This site on the bacterial toxin RelE posed a mixed chemical problem: a largely helical surface with hydrophobic side chains, which favor burial, interspersed with polar and acidic ones, which need partners when they lose water. All structures and binding effects here were computed, and none was measured experimentally.

RelE target: MSRIVTFYKTIDGRCPIQYFLDSLPSKVTQKVTWILSLLEDLDVVPSSYFKKLVGTEEIWECRIQFGSNAYRIFCFFVDNSVIVLTHGFIKKSQKIPKYEIEKAEAYRRDFLERRKRHE

Starting nanobody: QVQLQESGGGLVQAGGSLRLTCALSERTRGAKAIGWFRQPPGKEREFVASLIPKWGIAHYTDSVKGRFTISRDNAENTLYLQMNSLKTEDTAVYYCAASSPNGLLKPEDVDYWGQGTQVTVSS

Structure prediction before any mutation:
Amino acid sequence: MSRIVTFYKTIDGRCPIQYFLDSLPSKVTQKVTWILSLLEDLDVVPSSYFKKLVGTEEIWECRIQFGSNAYRIFCFFVDNSVIVLTHGFIKKSQKIPKYEIEKAEAYRRDFLERRKRHE
Amino acid sequence: QVQLQESGGGLVQAGGSLRLTCALSERTRGAKAIGWFRQPPGKEREFVASLIPKWGIAHYTDSVKGRFTISRDNAENTLYLQMNSLKTEDTAVYYCAASSPNGLLKPEDVDYWGQGTQVTVSS
Repeated sequence: MSRIVTFYKTIDGRCPIQYFLDSLPSKVTQKVTWILSLLEDLDVVPSSYFKKLVGTEEIWECRIQFGSNAYRIFCFFVDNSVIVLTHGFIKKSQKIPKYEIEKAEAYRRDFLERRKRHE
Repeated sequence: QVQLQESGGGLVQAGGSLRLTCALSERTRGAKAIGWFRQPPGKEREFVASLIPKWGIAHYTDSVKGRFTISRDNAENTLYLQMNSLKTEDTAVYYCAASSPNGLLKPEDVDYWGQGTQVTVSS
């Protein structure tokens, strides 16, 4: 089974995940790219890299550990074959801030509403 | 048949700018990673910059970050390297590269190399 990873864009064309990736050291973005390739290529991605967030509106997280920093990229599925990345952040504590989850959920709703109008 | 064709190299003074161009073929149009390497005089070929066209993710070696910009023109199927604030240590043969199997542009994973274009930066 193959999946397609794509990036969410706001209605005015901004790409939050691109903003995040542009801010990262080059070696970190290389690891991110490798993990995104795993999401496309592997039927089952180890939970160390990819995990569903319990108690959310169908939000998943890509987990990137590099050195002492933990990075997170939130995403969601469209159908069973498309993964849409919303945004990323550096995890500064053990607890994911609620506002990051709410942001991903809002982006997901925006994407799905616009997809319906486009269909 | 040529899969990658570089152009735009030349002689330039330190502080100057050059824009390298790489024409992609149909076979390299679908590459998962494309980019630039360089070989300075008497040294091994080294990574400069890469682009993951699907996602628009760019990577740069530290010594060129902030000075070089990699980009692609989808309509022309052309990869660019804009080189600003050039230094004498940027003198090298620059090679265009393409890789199909993954999103990383490593020398061992490169499927196609260009023939190279000389960039010489004088002081």

Numbering is sequential along each chain, rather than by an antibody scheme. Every change was in the nanobody and was judged against the reference, the best design up to that point.

## Variant 1: positions 55 and 56

Trp55Arg with Gly56Glu ranked far worse, yielding no reliable pose. In CDR2, Trp55 had packed against RelE's Val5, Phe7, Thr33, Leu36 and Glu40, while the Gly56 backbone hydrogen-bonded to its Gln18. Two charges probably suited this largely hydrophobic patch poorly, though their effects could not be separated.

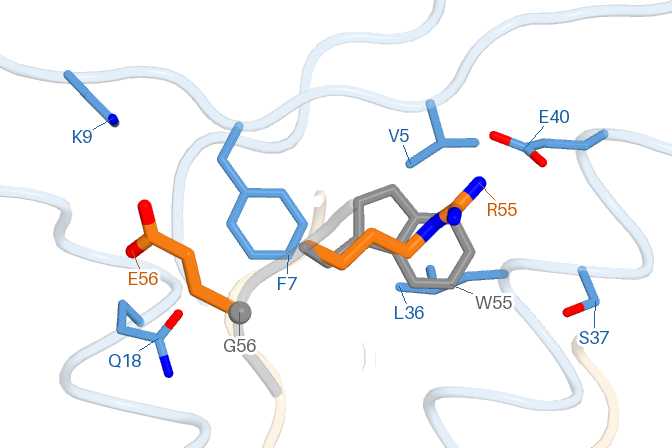
Trp55Arg and Gly56Glu, overlaid on the earlier pose near RelE's Val5, Phe7 and Leu36, with old side chains gray, new ones orange and target residues blue. Throughout, dashed lines are the polar contacts of just the one model drawn; only those that persist from model to model count as bonds in the text.

## Variant 2: positions 52, 57 and 104

Ile52Asn, Ile57Ala and Leu104Met together were computed to be highly unfavorable. The original residues had rested on RelE's Thr33, Leu21 and Gln30, respectively. No dependable pose remained, perhaps because CDR2 lost two hydrophobic supports at once.

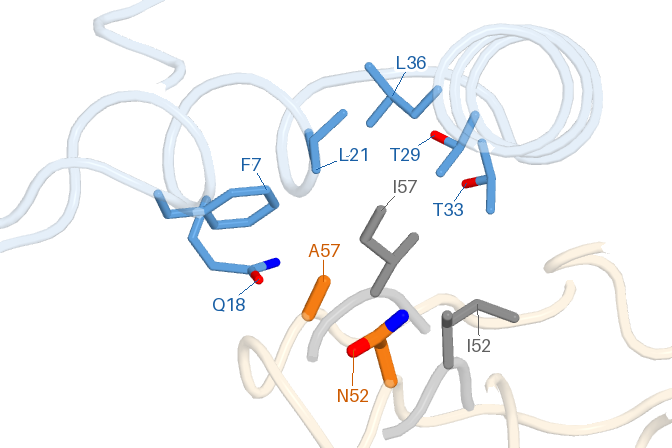
Ile52Asn and Ile57Ala beside RelE's Leu21 and Thr33.

## Variant 3: positions 34, 102 and 103

Ile34Val, Asn102Arg and Gly103Thr were predicted to tighten binding and entered the reference. In CDR3, Asn102 had lacked a steady partner, whereas Arg102 formed a salt bridge with RelE's Glu40 and a hydrogen bond to its Ser37. That pairing was the likeliest explanation, since Val34 and Thr103 made no lasting contact. Leu105 also took over from Leu104 against the target's Gln30.

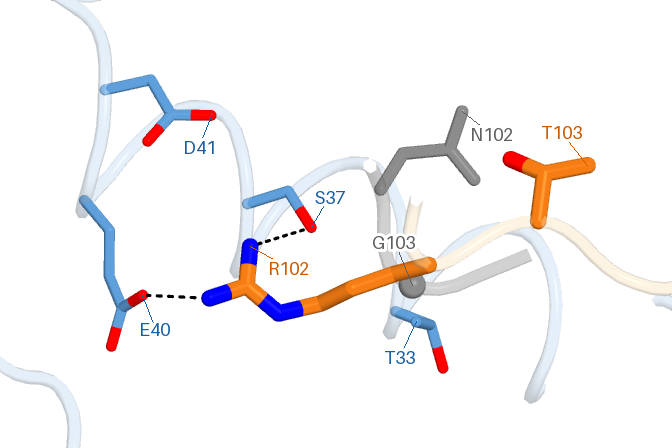
Asn102Arg and Gly103Thr near RelE's Thr33, Ser37 and Glu40.

## Variant 4: positions 52, 102 and 105

The combination of Ile52Tyr, Arg102Tyr and Leu105Asn ranked worse. Tyr52 still lay against RelE's Thr33, and Asn105 added a hydrogen bond to its Gln30. Tyr102 packed on the target's Thr33 and Ser37, apparently a poor trade for arginine's salt bridge and hydrogen bond.

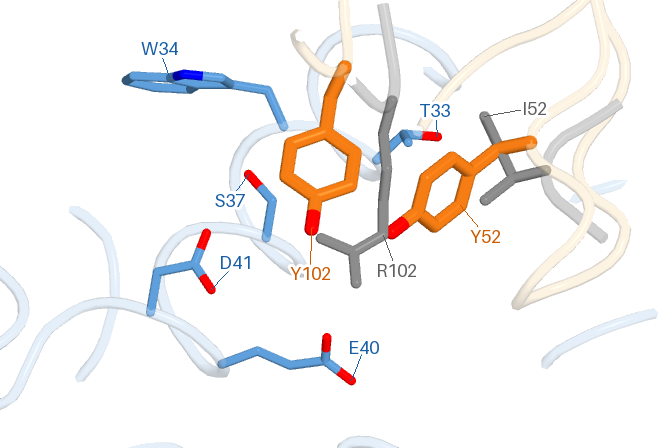
Arg102Tyr and Ile52Tyr facing RelE's Thr33, Ser37 and Glu40.

## Variant 5: positions 58 and 105

Ala58Thr with Leu105Asp was expected to reduce affinity. Asp105 only grazed RelE's Gln30, where leucine had packed, and Thr58 in CDR2 merely brushed the target's Gln18, Asp22 and Thr29. Either change could have been responsible.

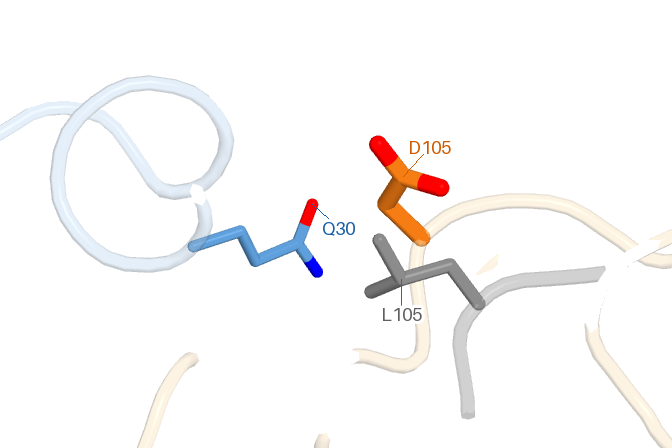
Leu105Asp next to RelE's Gln30.

## Variant 6: positions 101, 105 and 106

Pro101Thr, Leu105Asp and Lys106Arg left the ranking essentially unchanged, and the reference stood. Positions 101 and 106 had no steady target contact before or after. Asp105 again just skimmed RelE's Gln30, suggesting that leucine's packing there was dispensable.

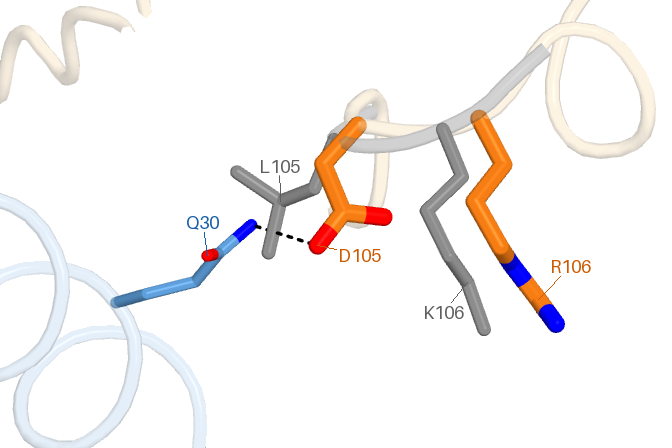
Leu105Asp and Lys106Arg, with RelE's Gln30.

## Variant 7: positions 54 and 105

Lys54Ser with Leu105Asp was predicted to stabilize the complex and became the reference. Ser54 gave up lysine's salt bridge to RelE's Glu40, but Trp55 now hydrogen-bonded to that glutamate and packed on the target's Ser37, losing its contact with Thr33 and its bond to the Val5 backbone. Ile57 gained RelE's Gln18, Ile52 loosened from its Thr33, and Asp105 packed on its Gln30.

With Arg102 already serving the glutamate, the lysine may have been redundant, and its removal may have let CDR2 resettle. Neither change was tested alone.

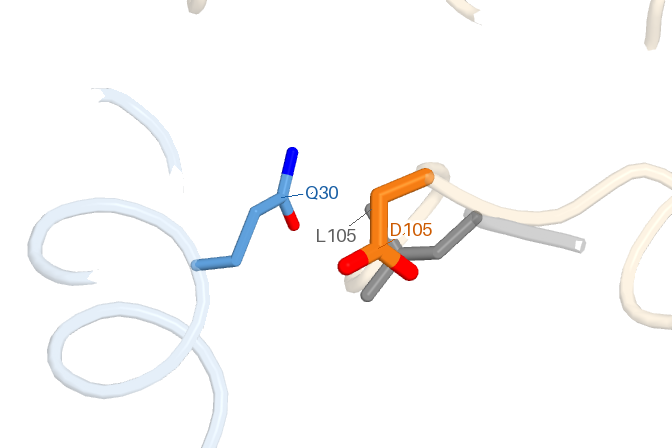
Leu105Asp alongside RelE's Gln30.

## Variant 8: positions 103 and 105

Thr103Asp plus Asp105Glu was computed to be unfavorable. In the new reference, Thr103 packed on RelE's Thr33 and Trp34; aspartate kept only the former. Glu105 preserved the contact with the target's Gln30, so replacing threonine's methyl-bearing side chain with a charge seemed the likelier cost.

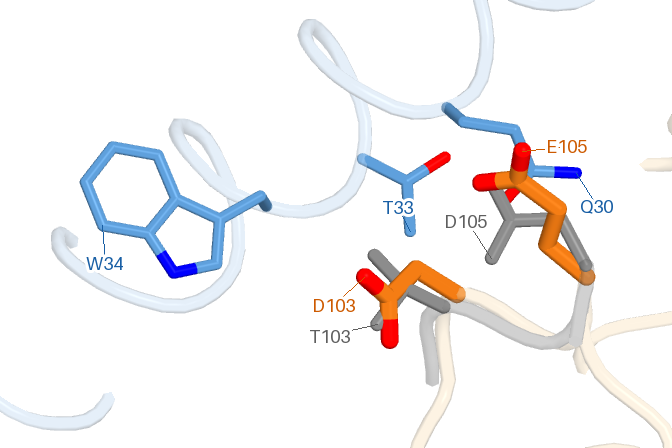
Thr103Asp and Asp105Glu near RelE's Gln30, Thr33 and Trp34.

## Variant 9: positions 58 and 104

Ala58Glu and Leu104Lys were predicted to weaken binding greatly. Both lost backbone hydrogen bonds, position 58 to RelE's Gln18 and position 104 to its Gln30, and Asp105 also came away from that glutamine. The new charges may have displaced both loops.

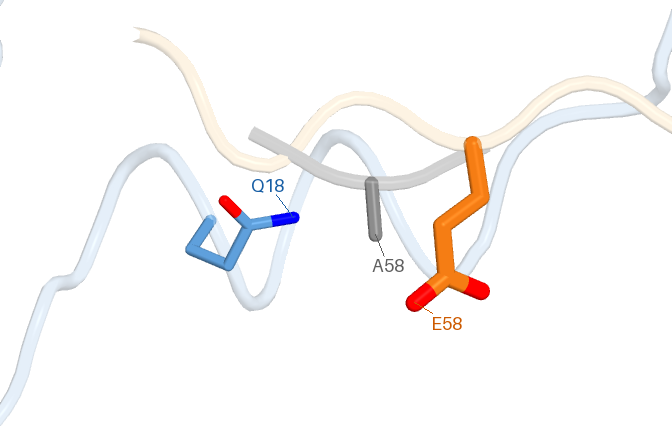
Ala58Glu beside RelE's Gln18.

## Variant 10: positions 102, 105 and 110

Arg102Tyr, Asp105Leu and Val110Tyr ranked worse as a set. Tyr102 hydrogen-bonded to RelE's Glu40 but could not pair with its charge, a plausible cost. Leu105 gained contact with the target's Ser26 and a backbone bond to its Gln30, CDR2 contacts shifted, and position 110 stayed off the interface.

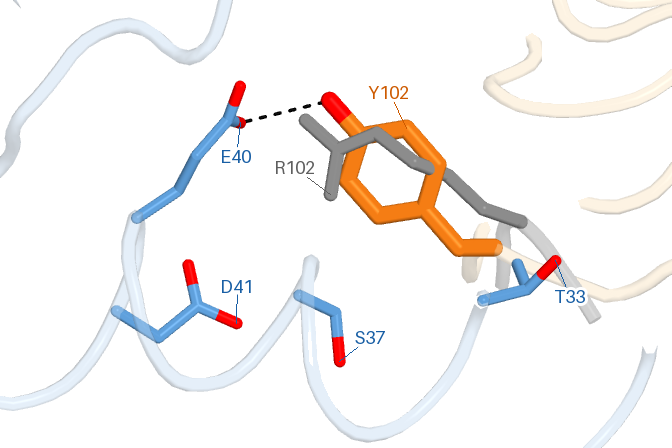
Arg102Tyr facing RelE's Ser37 and Glu40.

## Variant 11: positions 103 and 104

Thr103Gly with Leu104Trp was predicted to destabilize the complex severely. Glycine forfeited threonine's packing on RelE's Thr33 and Trp34, and Trp104 lost the backbone bond to its Gln30. Arg102's salt bridge disappeared too, suggesting that these neighbors helped position the arginine.

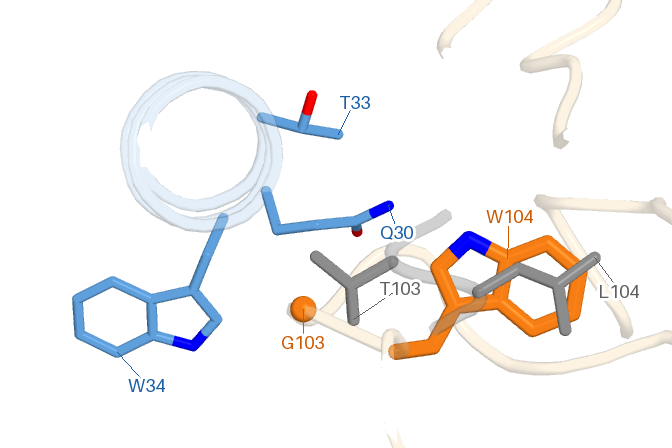
Thr103Gly and Leu104Trp near RelE's Gln30, Thr33 and Trp34.

## Variant 12: positions 56, 57 and 105

Gly56Ala, Ile57Leu and Asp105Gly were expected to lower affinity. Leu57 kept RelE's Phe7 but exchanged its Gln18 for Leu21, Ala56 remained marginal, and Gly105 scarcely reached the target's Gln30. Ile52 and Trp55 recovered earlier contacts, but His59, Arg102 and Leu104 each lost a hydrogen bond, which may have outweighed that recovery.

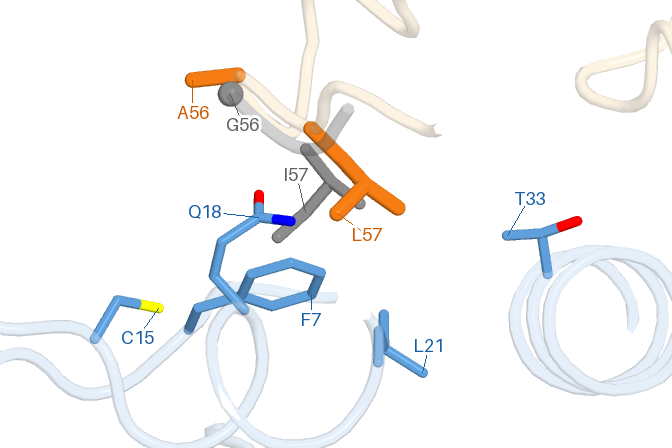
Ile57Leu and Gly56Ala near RelE's Phe7, Gln18 and Leu21.

## Variant 13: positions 52 and 103

Ile52Glu with Thr103Val ranked far worse and produced no trustworthy pose. Ile52 had only lightly touched RelE's Thr33, so lost packing explained little. An unpaired charge near the interface, or the loss of Thr103's hydroxyl beside the target's Trp34, could have mattered.

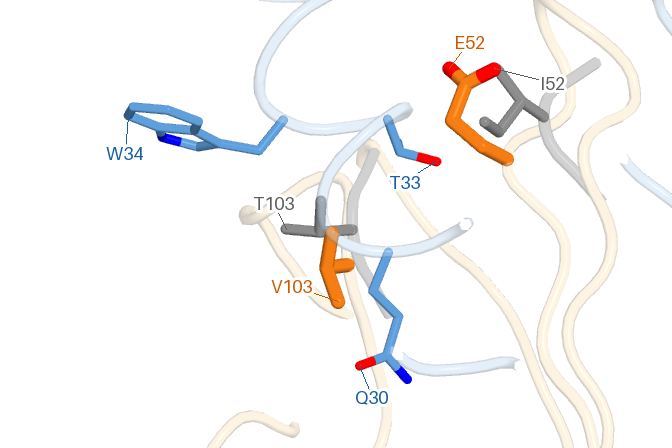
Thr103Val and Ile52Glu, with RelE's Thr33 and Trp34.

## Variant 14: positions 58 and 103

Ala58Thr and Thr103Ile were computed to be unfavorable together. Thr58 kept the backbone bond to RelE's Gln18, and Ile103 still packed on its Thr33 and Trp34. However, Trp55 and Arg102 both lost the target's Ser37, hinting that the extra bulk shifted the fit.

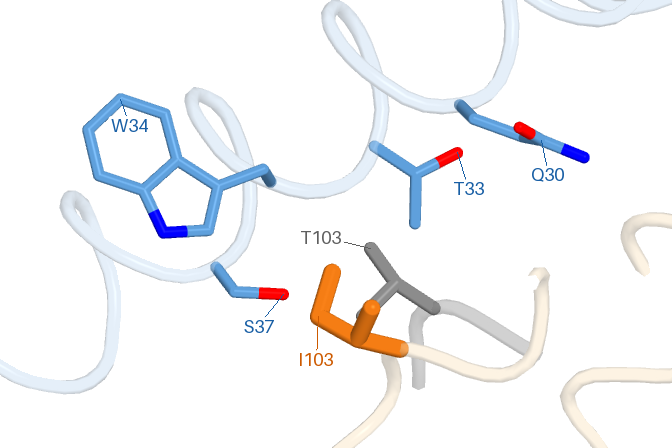
Thr103Ile against RelE's Thr33 and Trp34, near Ser37.

## Variant 15: positions 102 and 105

With Arg102Ser and Asp105Gln, predicted binding was much weaker, and no credible pose emerged. Serine lacked the reach and charge that had linked arginine to RelE's Ser37 and Glu40. That probably mattered more than replacing Asp105 at the target's Gln30.

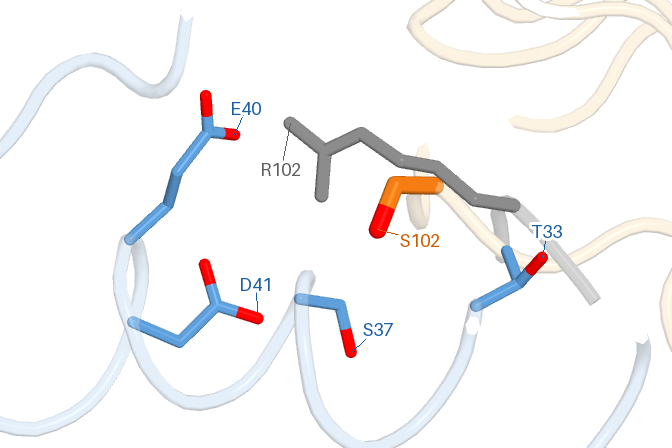
Arg102Ser near RelE's Ser37 and Glu40.

## Variant 16: positions 58 and 101

Ala58His with Pro101Thr was expected to enhance affinity, and both were kept. His58 retained the backbone bond to RelE's Gln18 and added packing and another hydrogen bond, as suits a flat, polar ring beside an amide. Thr101 made no steady contact, making histidine the likelier contributor.

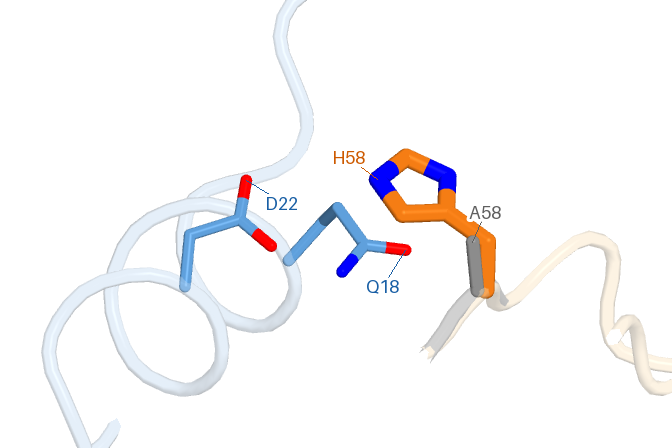
Ala58His beside RelE's Gln18 and Asp22.

Variant 16 was the best design overall, ranking far above the start with a confidently predicted interface. It carried Ile34Val, Lys54Ser, Ala58His, Pro101Thr, Asn102Arg, Gly103Thr and Leu105Asp.

Final nanobody: QVQLQESGGGLVQAGGSLRLTCALSERTRGAKAVGWFRQPPGKEREFVASLIPSWGIHHYTDSVKGRFTISRDNAENTLYLQMNSLKTEDTAVYYCAASSTRTLDKPEDVDYWGQGTQVTVSS

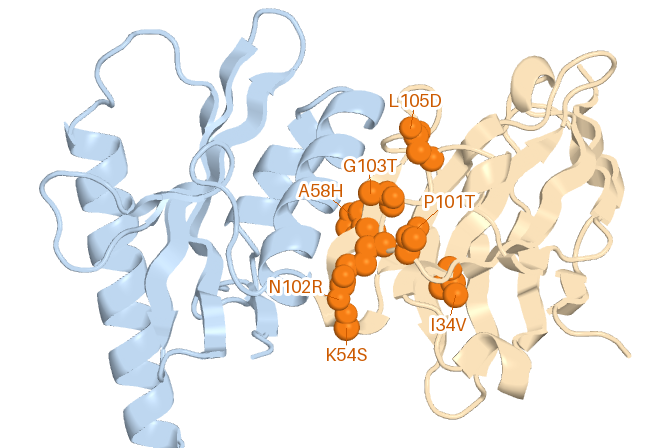
The final complex, with RelE pale blue, the nanobody pale orange and side chains differing from the start as orange spheres.

## What RelE wants from a binder

In CDR2, the predictions favored Trp55 over the target's Val5, Phe7 and Leu36, hydrophobic Ile57 against its Phe7 and Gln18, and hydrogen-bonding histidines at 58 and 59 for its Gln18 and Thr33. Framework residues Asp62 and Lys65 bonded to RelE's backbone at Ser26 and Leu24.

In CDR3, they favored a long, positive Arg102 for the target's Glu40, compact Thr103 against its Thr33 and Trp34, and Leu104 with its backbone bonded to RelE's Gln30. Position 105 appeared more forgiving, and a second cation at 54 seemed unnecessary.

The predictions argued against neutral replacements for Arg102, charges at 52, 55, 56, 103 or 104, threonine or glutamate at 58, and shrinking or enlarging Thr103. Since changes always came in groups, each of these preferences remained an inference.